The target was a DUF86 domain-containing protein, with the sequence: MYNTKNLSYICTMLECIEKIFIYSSNFDNVEDFIWANDQQNYNASWGLLLAIGEESKRLDIALKNEYPQIPWRNIAGMRNFLAHDYRGIDYDLVYEVINNNLPNLKEVLIEMVSKVDYDQSLLRDALDSPYYRHIQYLRNKLHD

The starting binder was a nanobody, numbered sequentially along its chain: EVQLVESGGGLVQAGGSLRLSCVASGIDFKGAYLAWYRQPPGNERDWVATIVGKYPTYADSVKGRFTVSRDNAKNTLYLQMNSLEPEDTATYYCWDVNRDIWGQGTLVTVSS

Predicted complex (target, then binder):
């Protein structure tokens, strides 16, 4: 069982993923996603992708090593991974990460919750917070 | 006004199948975050399934037996339930996560 500190990192990453899915869903192609609503959807999603990258650095390395199918280095270096030097952000790659990589990361993060040693009240208090509104499915891991 | 209406519940024998529907009105369905929950008799609501974009996520207890899907043209979320067991007996709800709005529920009873 991994240290309790990992719980908050996992929950924060999961909430960011869910928000990205909300903001990016219902677009058929990258161009529609990038330009919708004066780029509000894209800009919010981009900020959340960077937050996922920063939060992933805080996860215990031994825990991440149990899931080598996840490209942890690219996630941690999200800004450098998605940017080209003088060309700026690669929009096609951003869209690919959201649609093809984040779903796998979500499944892994949900499984990771079961490997963290935490008091039930800690998870319950987190899920009662408005900051974690989109990860309520984790309540299935609570005991009365 | 926002409304979520579940239907398709009923009595079914163990091993049987049902398809539940949740019709949404008064919202932009393409942008809605909707999920299926269930409340067994005398218990709290448990998460069953969510679908975001093309990627469903399921509770461990229903993986391989239940399939969630949606039809944006009909503003409808579906739950296909196969290989039903008595433990699946519950009132099934759809939930609009962002608006914190629940449907009225549809009762599923699985007899042995």
């Amino acid at each position: 069982m991994y240290n309790t500190k990992n719980l908050s990192y996992i929950c924060t990453m999961l909430e960011c993923i869910e928000k990205i899915f909300i903001y990016s869903s219902n677009f058929d192609n990258v161009e529609d996603f990038i330009w919708a609503n004066d780029q509000q959807n894209y800009n919010a999603s981009w900020g959340l992708l960077l937050a996922i990258g920063e939060e992933s650095k805080r996860l215990d390395i031994a825990l991440k090593n149990e899931y080598p199918q996840i490209p942890w280095r690219n996630i941690a270096g999200m800004r450098n991974f998605l940017a080209h030097d003088y060309r700026g952000i690669d929009y096609d790659l951003v869209y690919e990460v959201i649609n093809n990589n984040l779903p796998n990361l979500k499944e892994v993060l949900i499984e990771m919750v079961s490997k963290v040693d935490y008091d039930q009240s800690l998870l319950r208090d987190a899920l009662d917070s408005p900051y974690y509104r989109h990860i309520q499915y984790l309540r299935n891991k609570l005991h009365d | 006004e926002v409304q979520l209406v579940e239907s398709g519940g009923g009595l079914v024998q163990a091993g049987g199948s049902l398809r539940l529907s949740c019709v949404a009105s008064g919202i932009d369905f393409k942008g809605a975050y909707l999920a299926w929950y269930r409340q067994p008799p005398g218990n709290e609501r448990d998460w069953v399934a969510t679908i975001v974009g093309k990627y469903p996520t399921y509770a461990d207890s229903v993986k391989g037996r239940f399939t969630v899907s949606r039809d944006n043209a009909k503003n409808t979320l579906y739950l296909q339930m196969n290989s039903l067991e008595p433990e699946d007996t519950a009132t099934y709800y759809c939930w609009d996560v962002n608006r914190d709005i629940w449907g009225q529920g549809t009762l599923v009873t699985v007899s042995s």

Every structure and binding outcome here came from computation, not from measurement.

## Step 1: Position 55

We began with the binder's Tyr55 to His, in CDR2. The tyrosine rested against target Asn99 and Pro103 and hydrogen-bonded to the Asn99 backbone. The call was that predicted binding went up, and His55 stayed. It lay against target Phe21 and Asn99, while binder Lys63 gained a salt bridge to target Glu107, so the benefit may have been partly indirect.

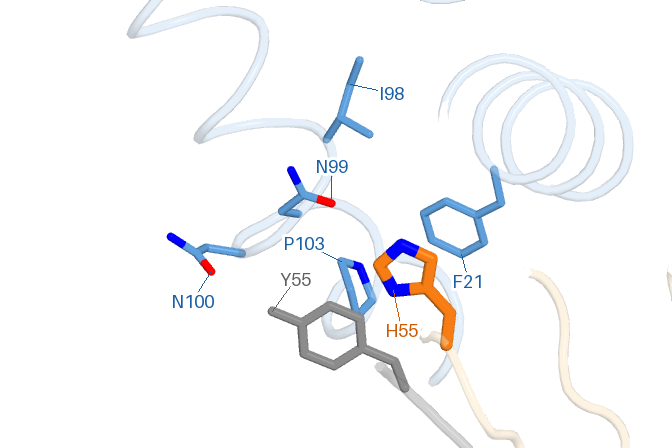
Tyr55 to His, old side chain gray and new orange, with target Phe21, Asn99 and Pro103 in blue. In every panel, a dashed line is a polar contact in that particular model; a bond that most other predictions lack is treated as absent in the text.

## Step 2: Positions 50, 98 and 99

Next came Thr50 to Ile in CDR2, with Asn98 to Thr and Arg99 to Gln in CDR3. Thr50 grazed target Tyr137, Asn98 hydrogen-bonded to target His134, and Arg99 had no lasting partner. What we got was a steep decline in predicted binding. The variant had no reliable pose, leaving the cause open.

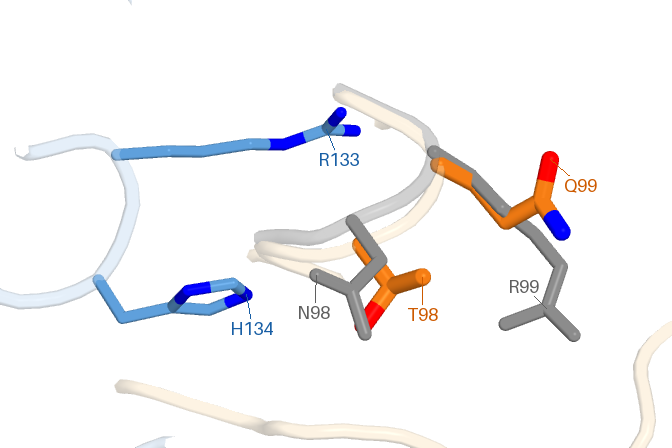
Asn98 to Thr and Arg99 to Gln, overlaid on the earlier pose beside target Arg133 and His134.

## Step 3: Position 31

Gly31 to Asp changed a CDR1 residue that brushed target Ser25 and Asn26. The mutation was expected to weaken binding and was dropped. The aspartate did hydrogen-bond to Asn26, but perhaps that did not repay the cost of pulling water away from a charge.

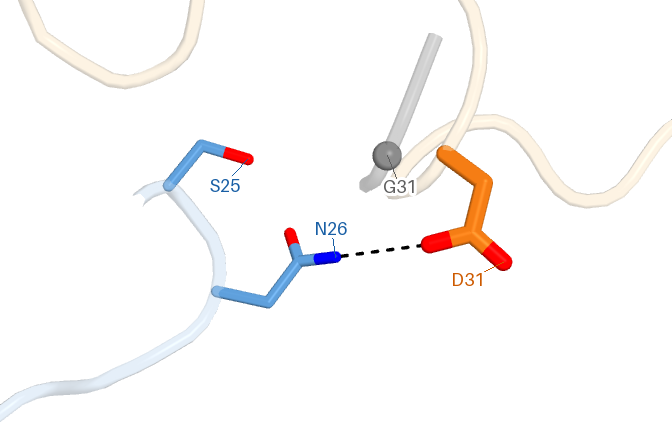
Gly31 to Asp, with target Ser25 and Asn26.

## Step 4: Positions 33 and 52

Tyr33 to Asp came with Val52 to Ile. Tyr33, in CDR1, lay against target Glu18, Ile22 and His134, hydrogen-bonding to Glu18 and the His134 backbone. Val52, in CDR2, touched target Phe21 and Ile22. Computed affinity came out far lower, with no dependable pose. Repulsion between Asp33 and target Glu18 was one possibility, though the mutations were not separated.

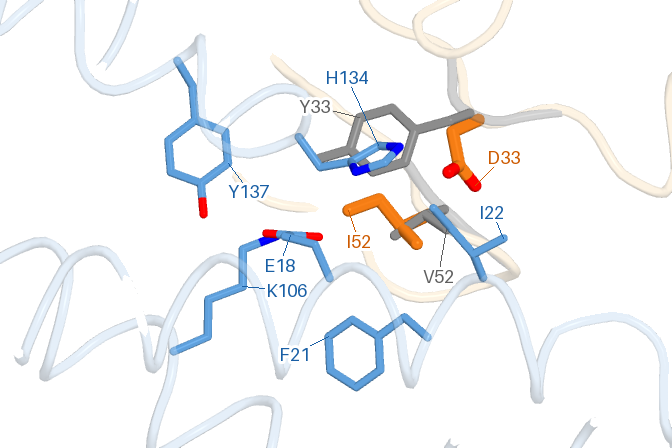
Tyr33 to Asp and Val52 to Ile, overlaid on the earlier pose near target Glu18, Phe21 and Ile22.

## Step 5: Positions 31, 57 and 59

This step combined Gly31 to Met with Thr57 to Asp and Ala59 to Arg in CDR2. Thr57 touched and hydrogen-bonded to target Lys106, while Gly31 skimmed target Ser25 and Asn26, and Ala59 target Asn140. The prediction was that binding rose, and all three were carried forward.

The pose shifted. Met31 met target Tyr23, and Arg59 still only grazed Asn140. Asp57 formed a salt bridge with Lys106 and leaned on target Tyr137, despite the like charge of target Glu18 nearby. Binder Tyr37 and Trp47 reached target Gln136, while binder Tyr33 let go of Glu18. The salt bridge plausibly helped, but this step could not apportion credit.

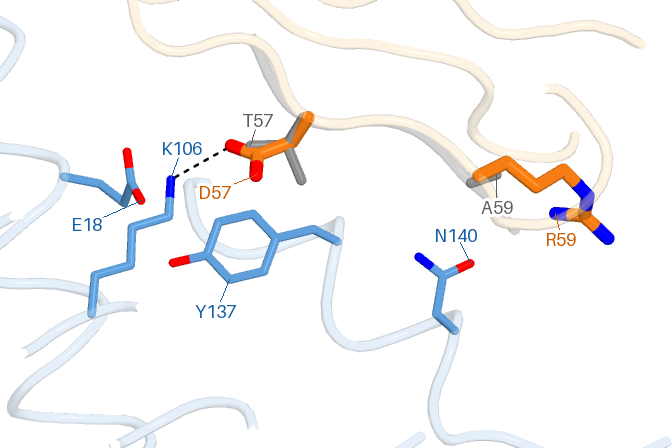
Thr57 to Asp and Ala59 to Arg near target Glu18, Lys106 and Asn140, with the old binder overlaid on the new pose.

## Step 6: Positions 58, 59 and 100

Then came Tyr58 to Phe, Arg59 to Gln and Asp100 to Arg. Tyr58's backbone hydrogen-bonded to target Asn140, which Arg59 brushed, and Asp100, in CDR3, formed a salt bridge with target Arg133. Introducing them brought a large decline in modelled binding. No convincing pose emerged, possibly because one arginine would now face another.

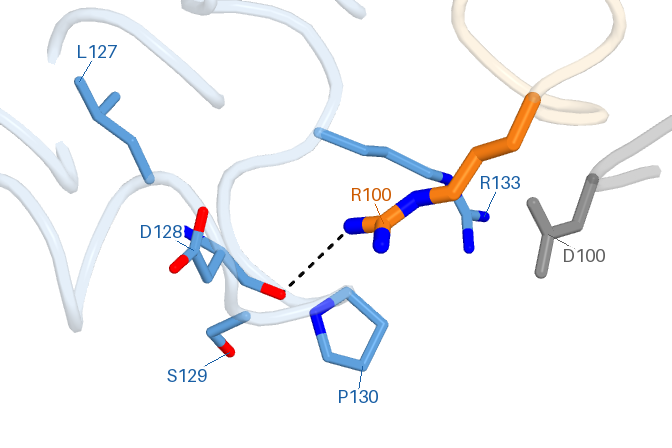
Asp100 to Arg, with target Asp128, Pro130 and Arg133.

## Step 7: Positions 33 and 59

Tyr33 to Leu was paired with Arg59 to Ser. The tyrosine still contacted target Ile22 and His134, and the arginine grazed target Asn140. The pair was expected to weaken binding greatly. Without a trustworthy pose, contacts could not say why.

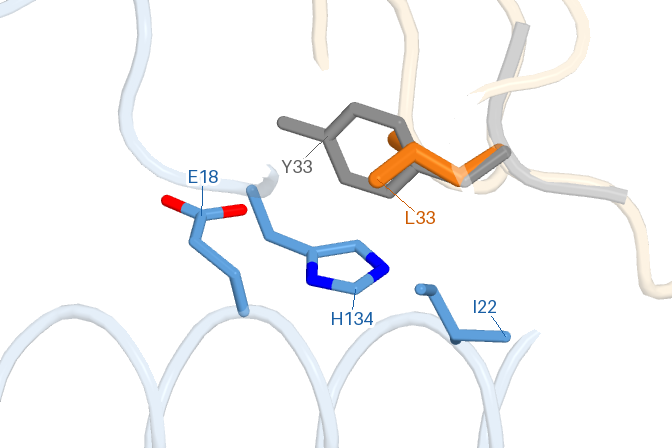
Tyr33 to Leu, overlaid on the earlier pose beside target Glu18, Ile22 and His134.

## Step 8: Position 100

Asp100 to Asn, alone, changed the residue that packed and paired with target Arg133. Predicted affinity registered far below the best design so far, and no pose was secure. Asparagine keeps roughly the shape of aspartate without the charge, which suggested that the charge mattered.

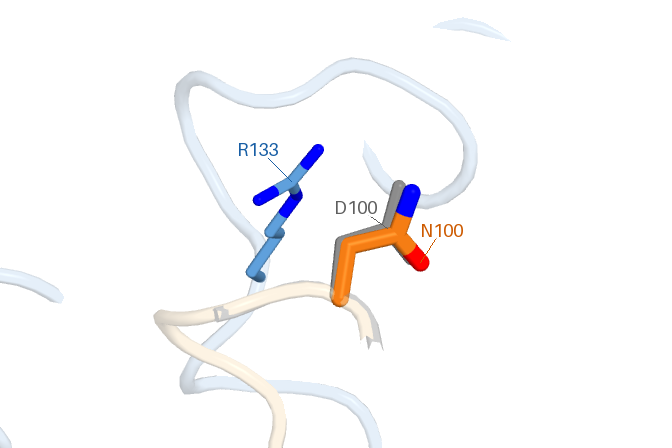
Asp100 to Asn, overlaid on the earlier pose beside target Arg133.

## Step 9: Positions 99 and 100

Asp100 to Asn returned with Arg99 to Thr, changing both the partner of target Arg133 and a neighbour with no stable contact. The computed verdict was that binding fell against the best design so far. Asn100 touched Arg133 without a salt bridge, and Thr99 stayed unengaged. The loss was milder than in step 8, perhaps because removing Arg99 restored the loop's net charge.

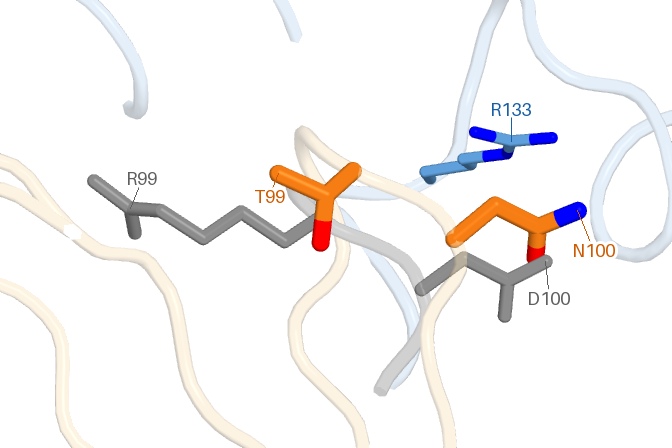
Asp100 to Asn and Arg99 to Thr, with target Arg133.

## Step 10: Position 95

Trp95 to Leu replaced a CDR3 ring lying against target Arg133. What followed was a decline in predicted binding. Leucine made no lasting contact, and although binder Asn98 gained a backbone hydrogen bond to Arg133, binder Tyr37 lost its bond to target Gln136. The broad ring probably offered the arginine a surface that leucine could not.

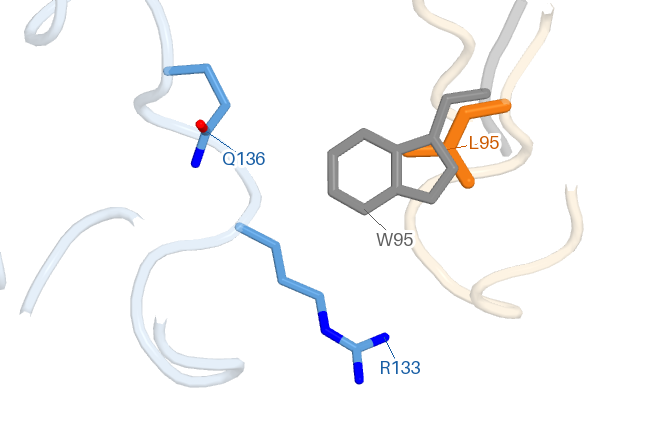
Trp95 to Leu, with target Arg133 and Gln136.

## Step 11: Positions 33, 57 and 97

Here we had Tyr33 to Phe, Asp57 to Thr and Val97 to Thr. Tyr33 touched target Ile22 and His134, Asp57 paired with target Lys106, and Val97, in CDR3, sat against target Arg133 and His134. Together they were expected to weaken binding sharply. There was no reliable pose, though losing the Asp57 charge may have contributed.

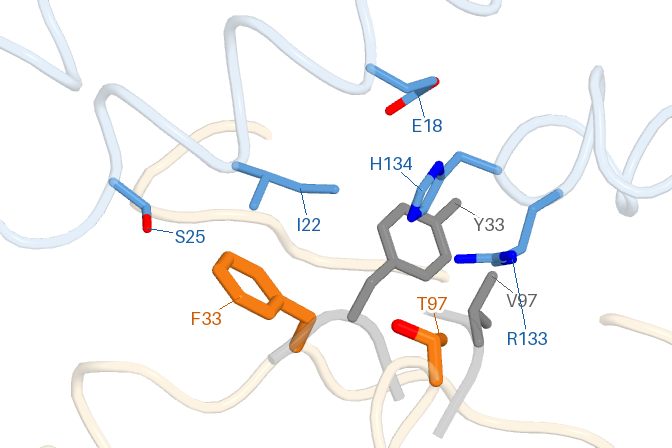
Tyr33 to Phe and Val97 to Thr, with target Ile22, Arg133 and His134.

## Step 12: Positions 33 and 56

Tyr33 to Ser came with Pro56 to Val in CDR2. The tyrosine lay against target Ile22 and His134, bonding to the latter's backbone, while the proline had no regular partner. Predicted affinity came out higher, making this the best design so far.

Ser33 only skimmed those residues, and Val56 stayed unengaged. Elsewhere, binder Trp47 reached target Arg139, binder Val52 traded target Phe21 for Glu18, and a backbone bond to target Arg133 passed from binder Val97 to Asn98. That resettling may explain the gain, but neither mutation was isolated.

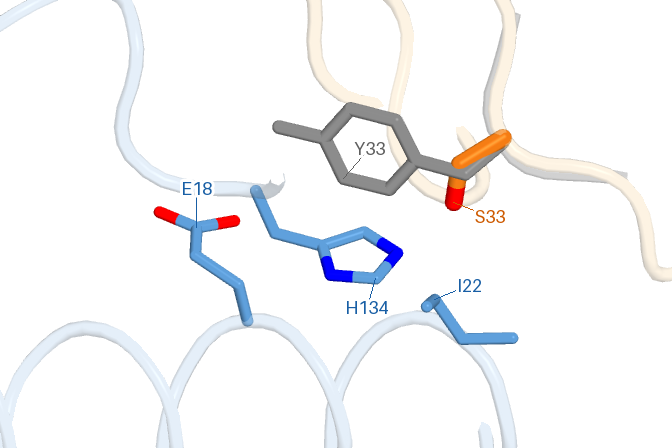
Tyr33 to Ser, with target Glu18, Ile22 and His134.

## Step 13: Positions 52, 53 and 59

Within CDR2 came Val52 to Leu, Gly53 to Tyr and Arg59 to Gln. Val52 rested on target Glu18 and Ile22, Gly53 brushed target Phe21 and Ser25, and Arg59 grazed target Asn140. The call was that modelled binding went far down. No credible pose appeared, perhaps because the added bulk crowded the target helix.

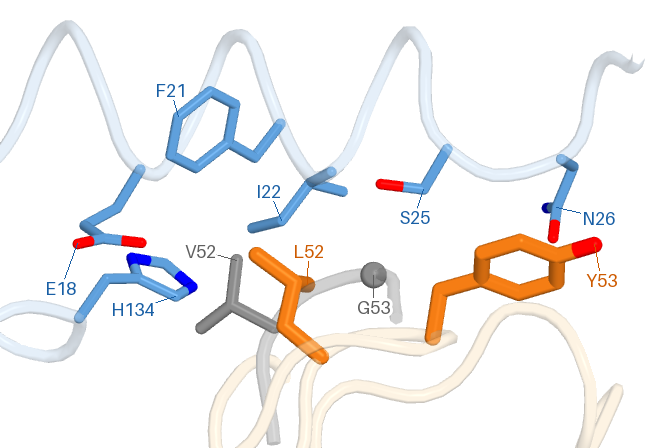
Val52 to Leu and Gly53 to Tyr, with target Phe21, Ile22 and Ser25.

## Step 14: Position 53

Gly53 to His changed only that glycine beside target Phe21 and Ser25. Introducing it gave a large decline in predicted binding. Histidine hydrogen-bonded to target Asn26 and the Ile22 backbone, but binder Val52 lost target Glu18. The new bonds seemingly came at the expense of a close fit that glycine allowed.

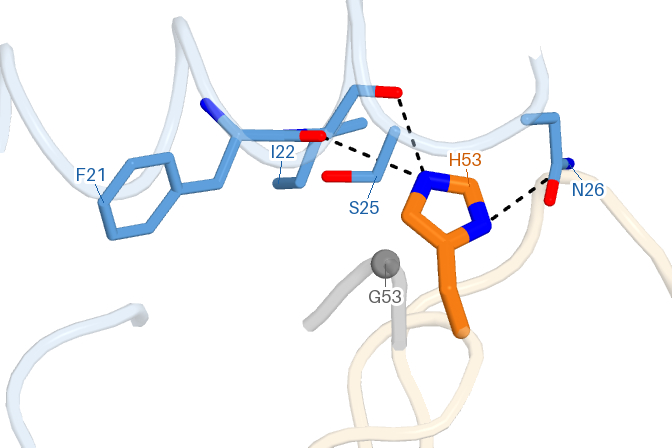
Gly53 to His, with target Phe21, Ile22, Ser25 and Asn26.

## Step 15: Positions 58, 99 and 100

Tyr58 to Leu, Arg99 to Lys and Asp100 to Glu arrived together. Tyr58's backbone bonded to target Asn140, while Asp100 paired with target Arg133, which Arg99 now brushed. The set was expected to weaken binding severely. The backbone bond and salt bridge both survived, but binder Glu100 and Trp95 did not pack against Arg133. Despite some gains elsewhere, the fit around that arginine may have suffered.

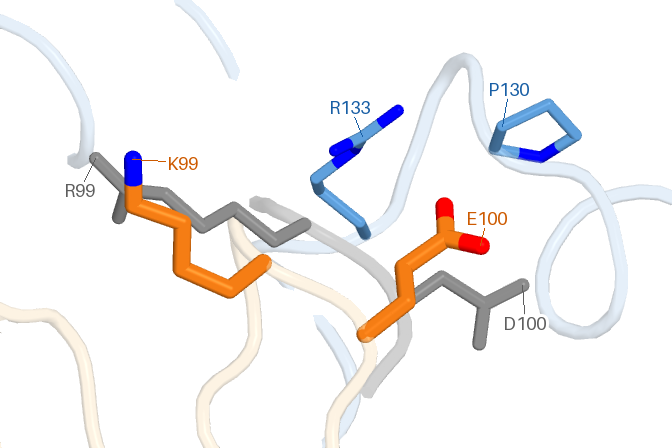
Asp100 to Glu and Arg99 to Lys, with target Pro130 and Arg133.

## Step 16: Position 57

Asp57 to Thr restored the starting residue. The aspartate paired with target Lys106 and touched target Tyr137, close to target Glu18. Computed affinity registered far lower. Threonine kept only the Tyr137 contact, implying that the salt bridge outweighed any repulsion from Glu18.

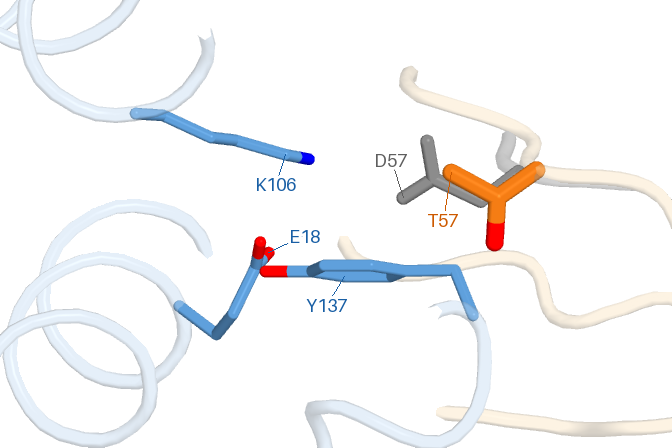
Asp57 to Thr, with target Glu18, Lys106 and Tyr137.

## Step 17: Positions 57 and 59

Asp57 to Thr was then joined by Arg59 to Ala, changing the partner of target Lys106 and a residue skimming target Asn140. The prediction put binding far below the best design so far. In a shifted pose, Thr57 hydrogen-bonded to Lys106 and Ala59 grazed Asn140, but binder Tyr37 and Trp47 lost target Gln136. A neutral hydrogen bond apparently could not replace the charge pair.

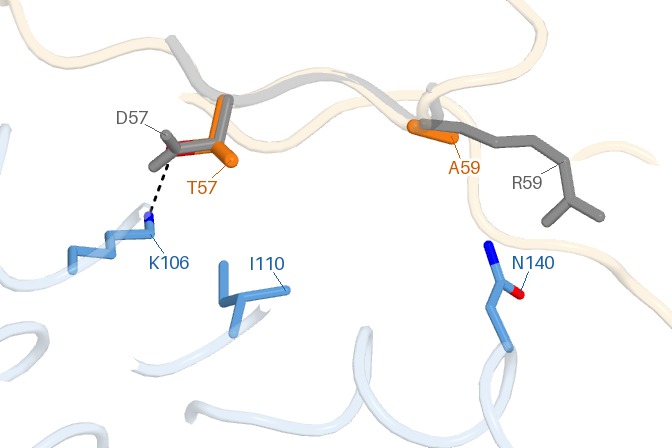
Asp57 to Thr and Arg59 to Ala near target Lys106 and Asn140, with the old binder overlaid on the new pose.

## Step 18: Positions 31, 57 and 98

Met31 to Ser and Asn98 to Leu accompanied Asp57 to Thr. Met31 lightly touched target Ile22, Tyr23, Asn26 and Asn41, Asn98's backbone bonded to target Arg133, and Asp57 paired with target Lys106. What we got was a steep fall in predicted binding, with no dependable pose. That fit the cost of removing Asp57, leaving the other mutations' effects unknown.

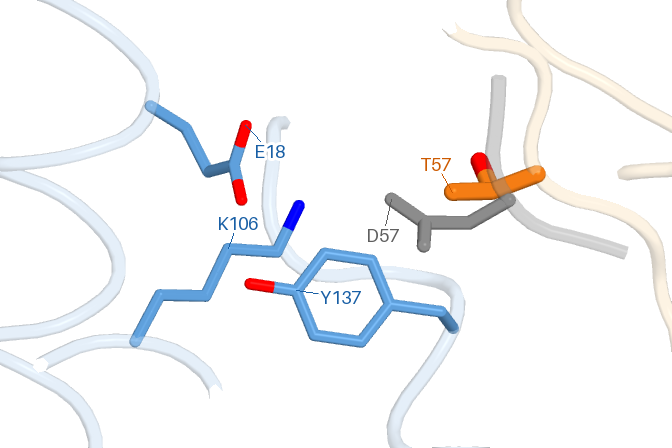
Asp57 to Thr, with target Glu18, Lys106 and Tyr137.

## What the predictions favored

The best design overall came from step 12 and was predicted to bind far better than the start. It carried Met31, Ser33, His55, Val56, Asp57 and Arg59.

Its sequence was: EVQLVESGGGLVQAGGSLRLSCVASGIDFKMASLAWYRQPPGNERDWVATIVGKHVDYRDSVKGRFTVSRDNAKNTLYLQMNSLEPEDTATYYCWDVNRDIWGQGTLVTVSS

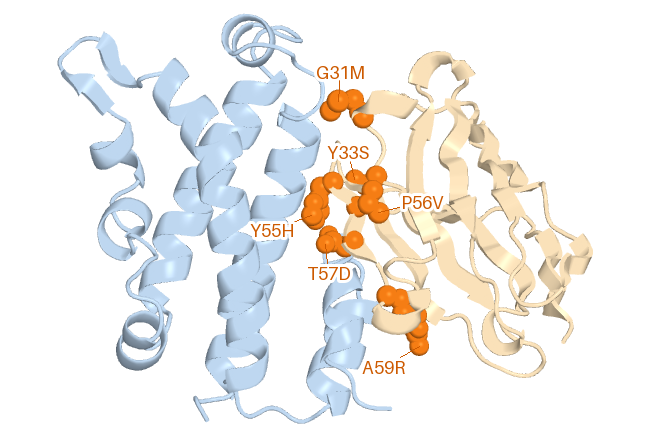
The final complex, target pale blue and binder pale orange, with side chains that differ from the start as orange spheres.

Above all, the predictions favored two aspartates on the binder: Asp57 facing target Lys106, and Asp100 facing target Arg133. They also favored a broad aromatic at binder position 95, against target Arg133 and Gln136, and histidine over tyrosine at 55. Binder Val52 and Val97 supplied compact packing, framework Tyr37 and Trp47 met the target helix around Gln136, and binder Asp60 and the Tyr58 backbone held target Asn140, though none of these was tested alone. Binder position 33 could do without a ring, at least as serine alongside Val56.

The binder mutations to avoid, by these predictions, were neutralizing either key aspartate, shrinking Trp95, putting aspartate at 31, and adding bulk at Gly53, even when it brought new hydrogen bonds.